Client: Which surface of the target, a bacterial oxidative damage protection protein, does the binder cover?

Consultant: A largely hydrophobic face formed by two helices and nearby loops. All structures and outcomes here are computed predictions, not measurements.

Client: The target sequence is MRMVQCSKHGRELPGLEKPPFPGVAGEQIFKNVSAQAWFEWWDGMQIKVLNEYRLNMGNAKDYQILFDEMMRFLKLPEVKVV

The starting minibinder is SEKEDEAEELMMEIAEKMIQFLFARFRKLIAEAKAAGGKKGARAVRTNTTRLNTLQQQHRQHQRNRRKFLKRVAAKKAAQ

Structure prediction before any mutation:
Amino acid sequence: MRMVQCSKHGRELPGLEKPPFPGVAGEQIFKNVSAQAWFEWWDGMQIKVLNEYRLNMGNAKDYQILFDEMMRFLKLPEVKVV
Amino acid sequence: SEKEDEAEELMMEIAEKMIQFLFARFRKLIAEAKAAGGKKGARAVRTNTTRLNTLQQQHRQHQRNRRKFLKRVAAKKAAQ
């Protein structure tokens, strides 16, 4: 079982088996975010953010808002998608 | 630039994954609400059907944005 020092929960927890997506942010999540914290975002908080902010997935600015909220939730430094 | 195009392509890929996850989740919630029945079940069916229909509309816009992006990238390569 692969362990990471989880940025969100502040302790050592099981990590993901692979990055959730390519690029710098995906690698940061792979290295620094537990599987538990990732799925709390993916299965939970993501939906709340979409509803609360009334984000439109057909709008490119709204993709960026959701991405920024993801990084904030996971307690990762803000990085630009590369 | 190439870096900006790569970042835009990645954001569209992430958005597609989020949309597909939401489709699956709303369909599952509708199925669970139908199985539960009653007034709460009927309300949950209406709520999640509305969310699903809205997401389908947004997904069509996303697909149009992706086609436009791919045309721009292809045009840049043809000009090189």

The binder's Phe21, in helix 1, rests against the target's Trp42 and Asp43. Does Phe21 to Leu loosen the binder's hold?

Consultant: Yes, the predicted hold is greatly reduced, and no reliable binding arrangement emerges. Leucine may be too small to replace the ring against Trp42.

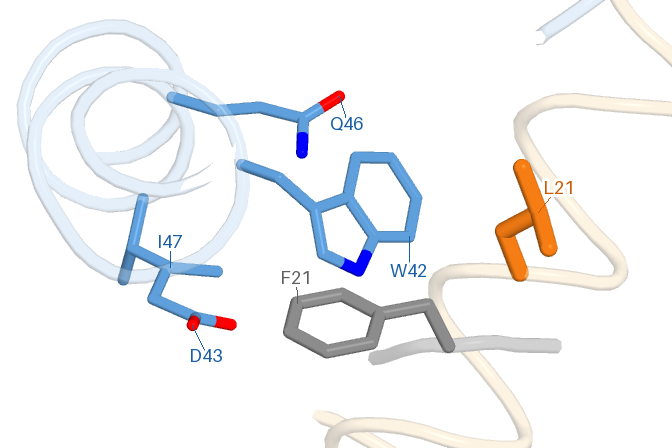
Phe21 to Leu near Trp42 and Asp43, with the old side chain gray, the new one orange and target residues blue. Throughout, dashed lines are the polar contacts of just the one model drawn; the description keeps to bonds found in a majority of the models.

Client: In helix 2, Asn65 hydrogen-bonds to the backbone of the target's Gly58. Does Asn65 to Gly strengthen binding?

Consultant: Yes, predicted binding strengthens, making this mutant the incumbent, the best design so far. Glycine makes no lasting contact, and the binder's His62 loses its hydrogen bond to the target's Tyr63. However, the binder's Gln61 gains bonds to Asn56 and the Gly58 backbone, so removing the side chain may let that loop settle better.

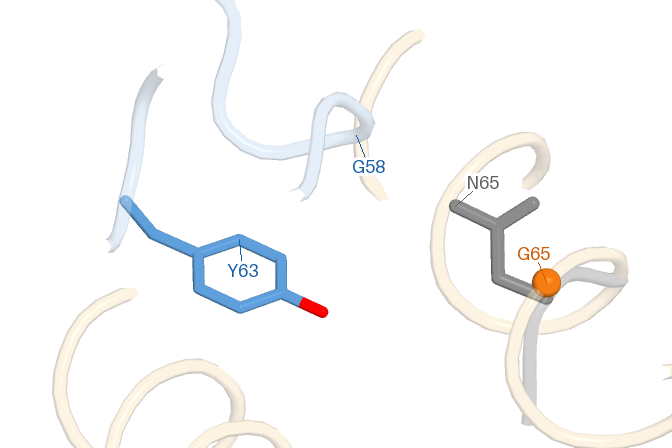
Asn65 to Gly, with the target's Gly58 and Tyr63.

Client: Met11, in helix 1, touches the target's Tyr63, Phe67 and Val81. Does Met11 to Tyr strengthen or weaken the complex?

Consultant: It weakens the predicted complex sharply, leaving the binder's placement uncertain. A rigid ring may not fit where flexible methionine does.

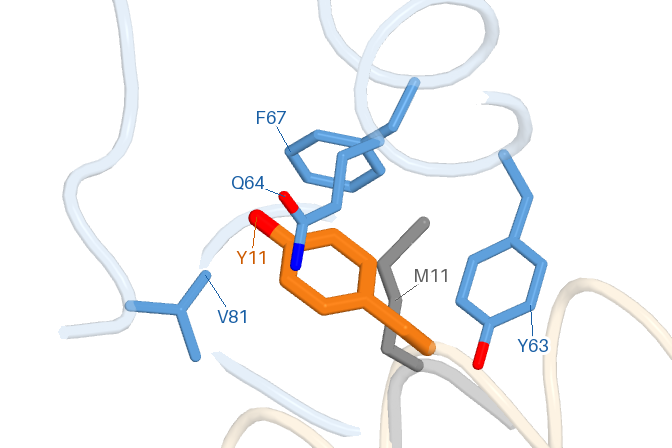
Met11 to Tyr, with the target's Tyr63, Phe67 and Val81.

Client: Suppose Met11 to Gln were introduced at that same site. What would happen?

Consultant: Binding would probably weaken greatly, again without a dependable modelled arrangement. Glutamine is similar in length but polar, suggesting that this site needs hydrophobic character as well as fit.

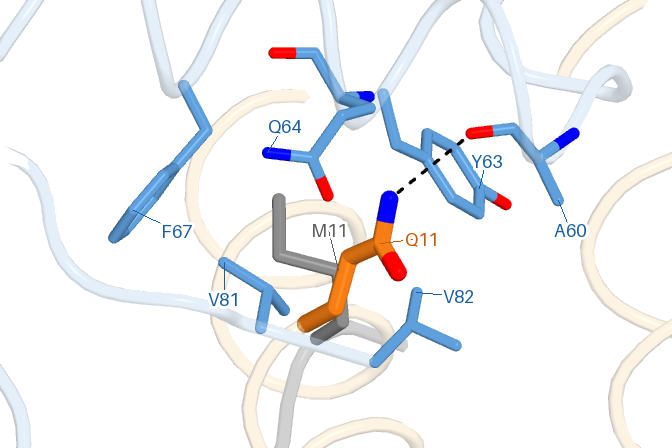
Met11 to Gln, with the target's Tyr63, Gln64 and Phe67.

Client: Arg51, in helix 2, only grazes the target's Asn51. Does Arg51 to Thr reduce the hold?

Consultant: Yes, the predicted hold drops steeply, and the binder has no clear placement. So faint a contact doesn't explain that, though threonine's branched side chain may unsettle the helix.

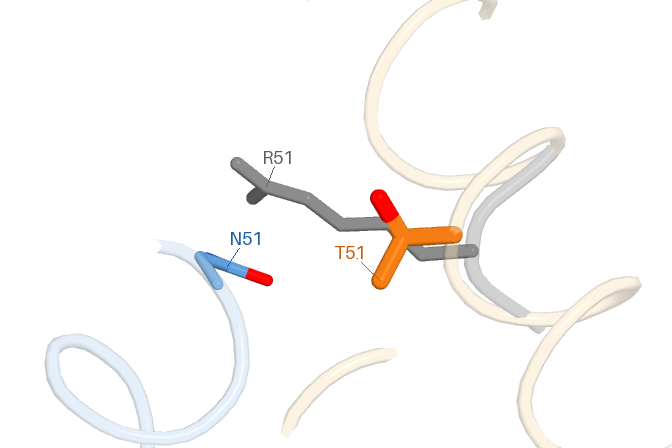
Arg51 to Thr, overlaid on the earlier design's pose, with the target's Asn51.

Client: With Gly65 in place, Phe21 still meets the target's Trp42 and Asp43. Does Phe21 to Leu strengthen binding now?

Consultant: No, predicted binding again gets far weaker, with no trustworthy arrangement. The ring appears to matter in both backgrounds.

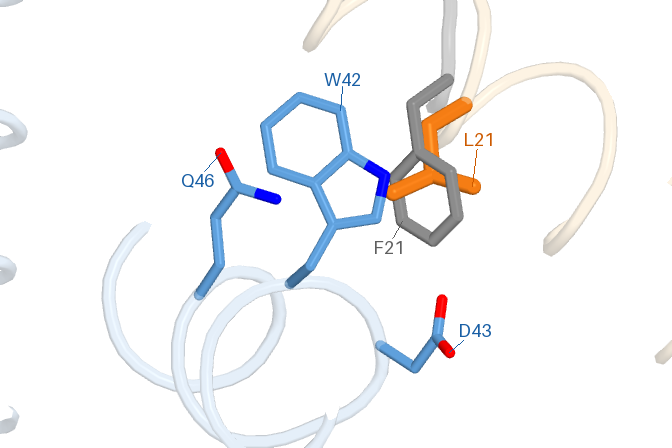
Phe21 to Leu, with the target's Trp42, Asp43 and Gln46.

Client: Gln58, in helix 2, lies against the target's Asn56 and Met57, hydrogen-bonding to the latter's backbone. Does Gln58 to Asn strengthen or weaken the complex?

Consultant: It weakens the modelled complex severely, and the geometry becomes uncertain. Asparagine keeps the amide but is one carbon shorter, perhaps too short to reach that backbone.

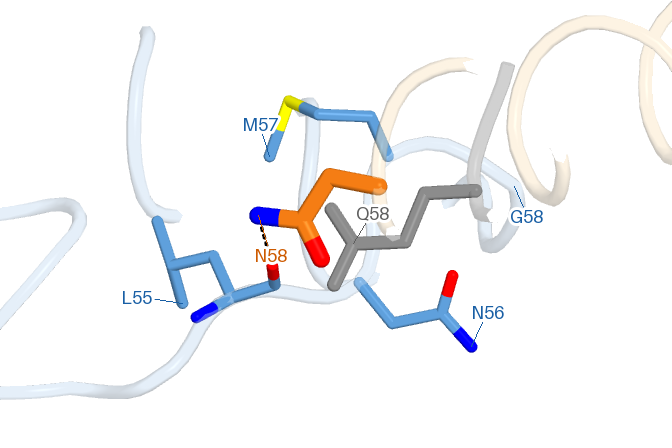
Gln58 to Asn, with the target's Asn56 and Met57.

Client: Met18, in helix 1, nestles against the target's Trp42, Met57 and Leu66. What would Met18 to Gly do?

Consultant: Binding would probably weaken greatly, and the prediction offers no convincing placement. Glycine likely leaves a hydrophobic cavity and makes the helix floppier.

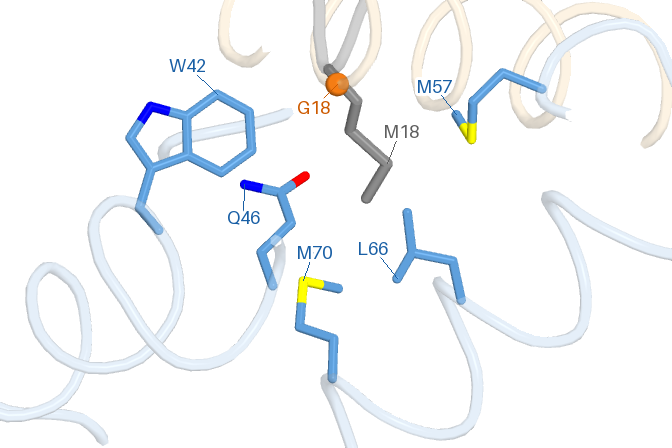
Met18 to Gly, overlaid on the earlier design's pose, with the target's Trp42, Met57 and Leu66.

Client: Gln61 hydrogen-bonds to the target's Asn56 and Gly58 backbone. Does Gln61 to Leu reduce the hold?

Consultant: Yes, the expected hold is far weaker, with no credible bound structure. Leucine's side chain cannot form either bond, which probably costs the grip on this loop.

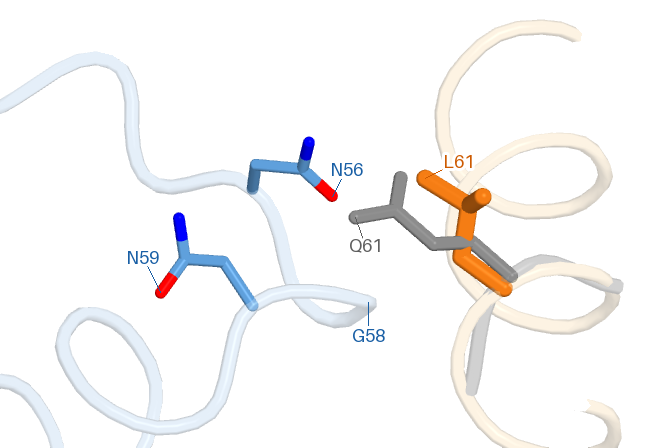
Gln61 to Leu, overlaid on the earlier design's pose, with the target's Asn56 and Gly58.

Client: Ile19, in helix 1, leans on the target's Met57. Does Ile19 to Pro strengthen binding?

Consultant: No, predicted binding gets much weaker, and the binder's position is unresolved. Proline lacks the backbone hydrogen a helix needs, so it may distort this stretch of the interface.

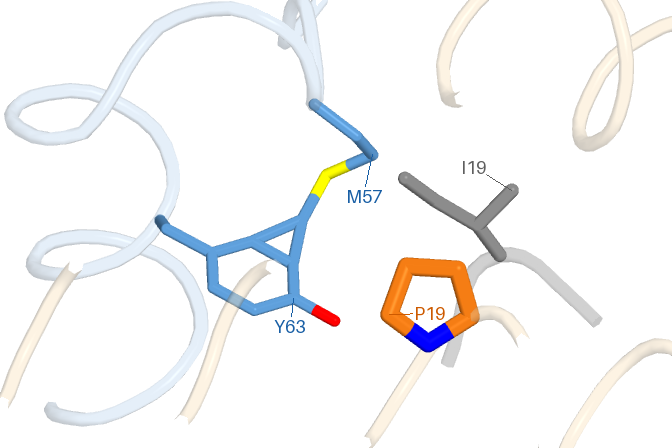
Ile19 to Pro, with the target's Met57 and Tyr63.

Client: His62, in helix 2, touches the target's Tyr63, now without a hydrogen bond. Does His62 to Phe strengthen or weaken the complex?

Consultant: It strengthens the predicted complex greatly, and this mutant becomes the incumbent. Phe62 still meets Tyr63, and a nonpolar ring probably suits that aromatic neighbor better. Helix 1 contacts change too: Leu10 gains the target's Gly23 but loses Val81, Ala7 loses Val82, and Phe21 loses Asp43.

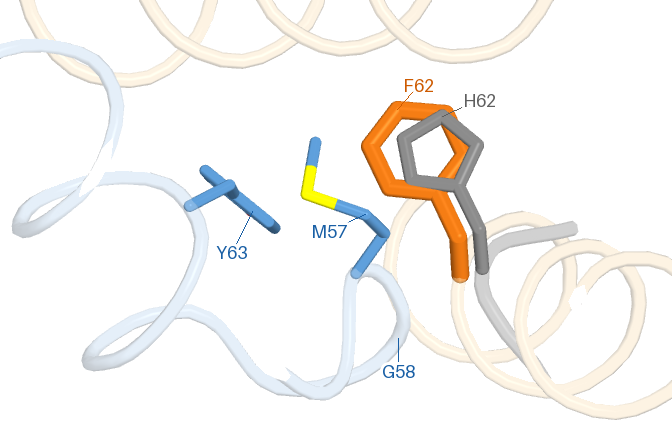
His62 to Phe, with the target's Met57 and Tyr63.

Client: Phe26, in helix 1, contacts the target's Ile47. Suppose Phe26 to Tyr were introduced?

Consultant: Binding would likely improve, so Tyr26 joins the incumbent. It keeps Ile47, adds Leu50 and hydrogen-bonds to the target's Asn51, suggesting that the hydroxyl suits this patch's polar edge. The binder's Phe21 also regains Asp43, and its Arg51 now rests on Asn51.

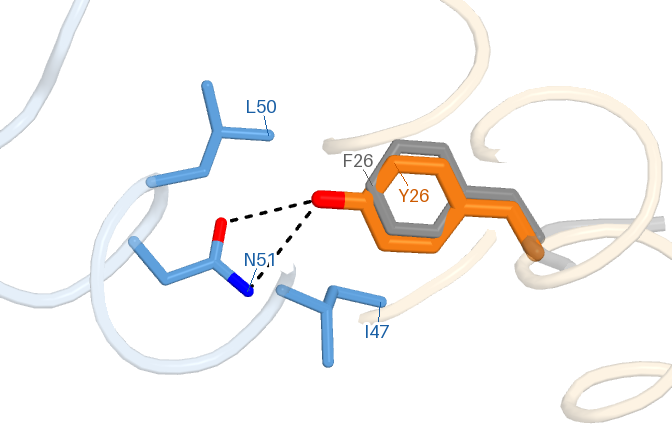
Phe26 to Tyr, with the target's Ile47, Leu50 and Asn51.

Client: Glu4, early in helix 1, touches the target's Val82. Does Glu4 to Tyr reduce the hold?

Consultant: No, the predicted hold is essentially unaffected, and Glu4 stays. Tyrosine also touches Val82, but this chain end may be too mobile to reward a larger side chain.

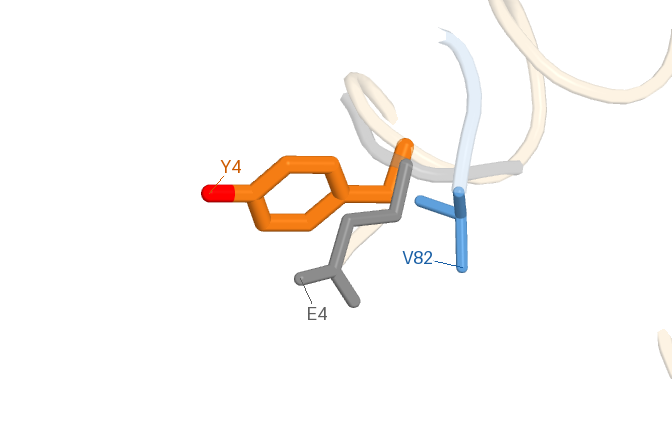
Glu4 to Tyr, with the target's Val82.

Client: Met11 still contacts the target's Tyr63, Phe67 and Val81. Does Met11 to Ile strengthen binding?

Consultant: No, predicted binding gets weaker, so Met11 stays. Isoleucine keeps Tyr63 and Phe67 but trades Val81 for Gln64. The binder's Met12 gains Tyr63, while Phe21 loses Asp43 and Arg51 loses Asn51. Alongside tyrosine and glutamine, this suggests the site prefers a flexible, unbranched hydrophobic chain.

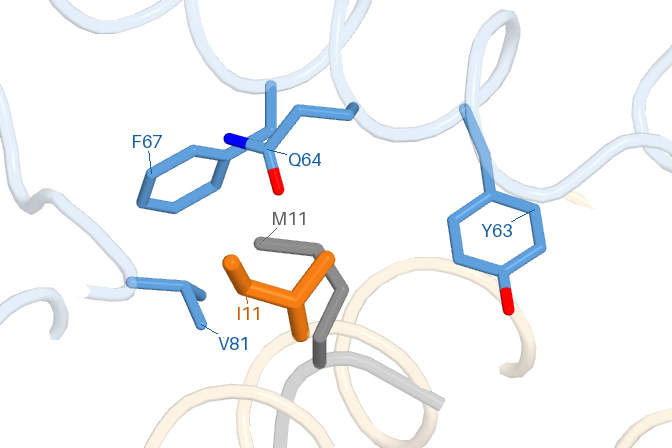
Met11 to Ile, with the target's Tyr63, Gln64, Phe67 and Val81.

Client: Glu8, in helix 1, just brushes the target's Val81. Does Glu8 to Gln strengthen or weaken the complex?

Consultant: Neither, by prediction, so the incumbent stands. Gln8 hydrogen-bonds to the target's Tyr63, but an exposed bond may merely replace one with water.

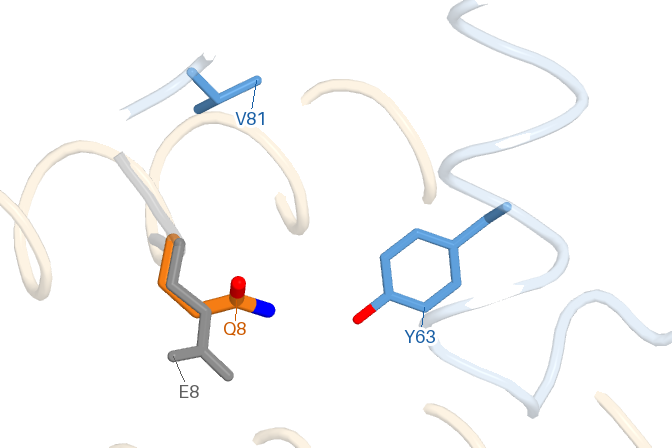
Glu8 to Gln, with the target's Tyr63 and Val81.

Client: Leu10, in helix 1, sits on the target's Pro22. What would Leu10 to Ile do to binding?

Consultant: Probably little at all, and Leu10 is retained. Isoleucine touches Pro22 and Gly23, so this loop seems to accept either hydrophobic shape.

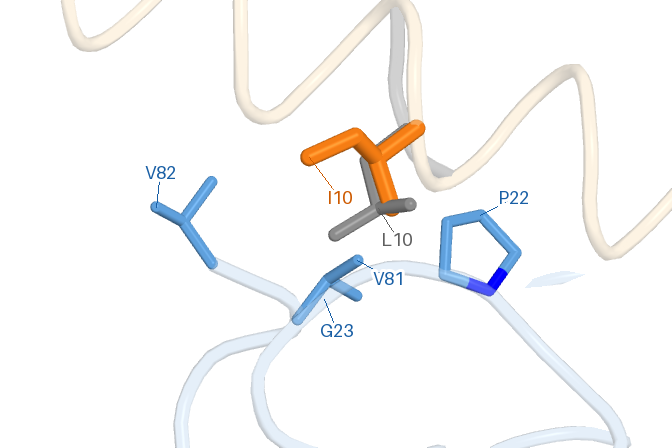
Leu10 to Ile, with the target's Pro22 and Gly23.

Client: Which design is best overall?

Consultant: The one combining Asn65 to Gly, His62 to Phe and Phe26 to Tyr. It is predicted to bind far better than the start, with a confidently modelled interface.

Its sequence is SEKEDEAEELMMEIAEKMIQFLFARYRKLIAEAKAAGGKKGARAVRTNTTRLNTLQQQHRQFQRGRRKFLKRVAAKKAAQ

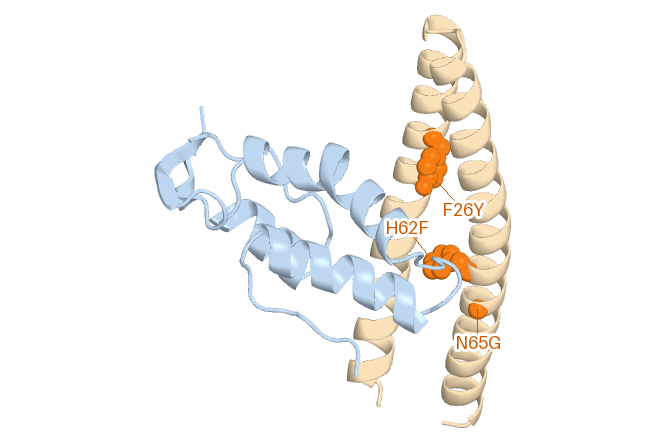
The whole final complex, with the target pale blue, the binder pale orange and side chains differing from the start as orange spheres.

Client: What does this target want from a binder?

Consultant: The predictions favor hydrophobic contacts bordered by well-placed hydrogen bonds. In the binder's helix 1, that means flexible Met11 against the target's Tyr63 and Phe67, Met18 and aromatic Phe21 against Trp42, and Tyr26 spanning Ile47, Leu50 and Asn51. In helix 2, they favor Gln58 and Gln61 bonding to the target's Asn56 to Gly58 loop, Phe62 against Tyr63, and glycine over asparagine at 65.

They disfavor smaller side chains at binder positions 18, 21 and 58, a ring, branch or amide at 11, leucine at 61, proline at 19 and, for unclear reasons, threonine at 51. Positions 4, 8 and 10 tolerate the mutations tried, without predicted gain.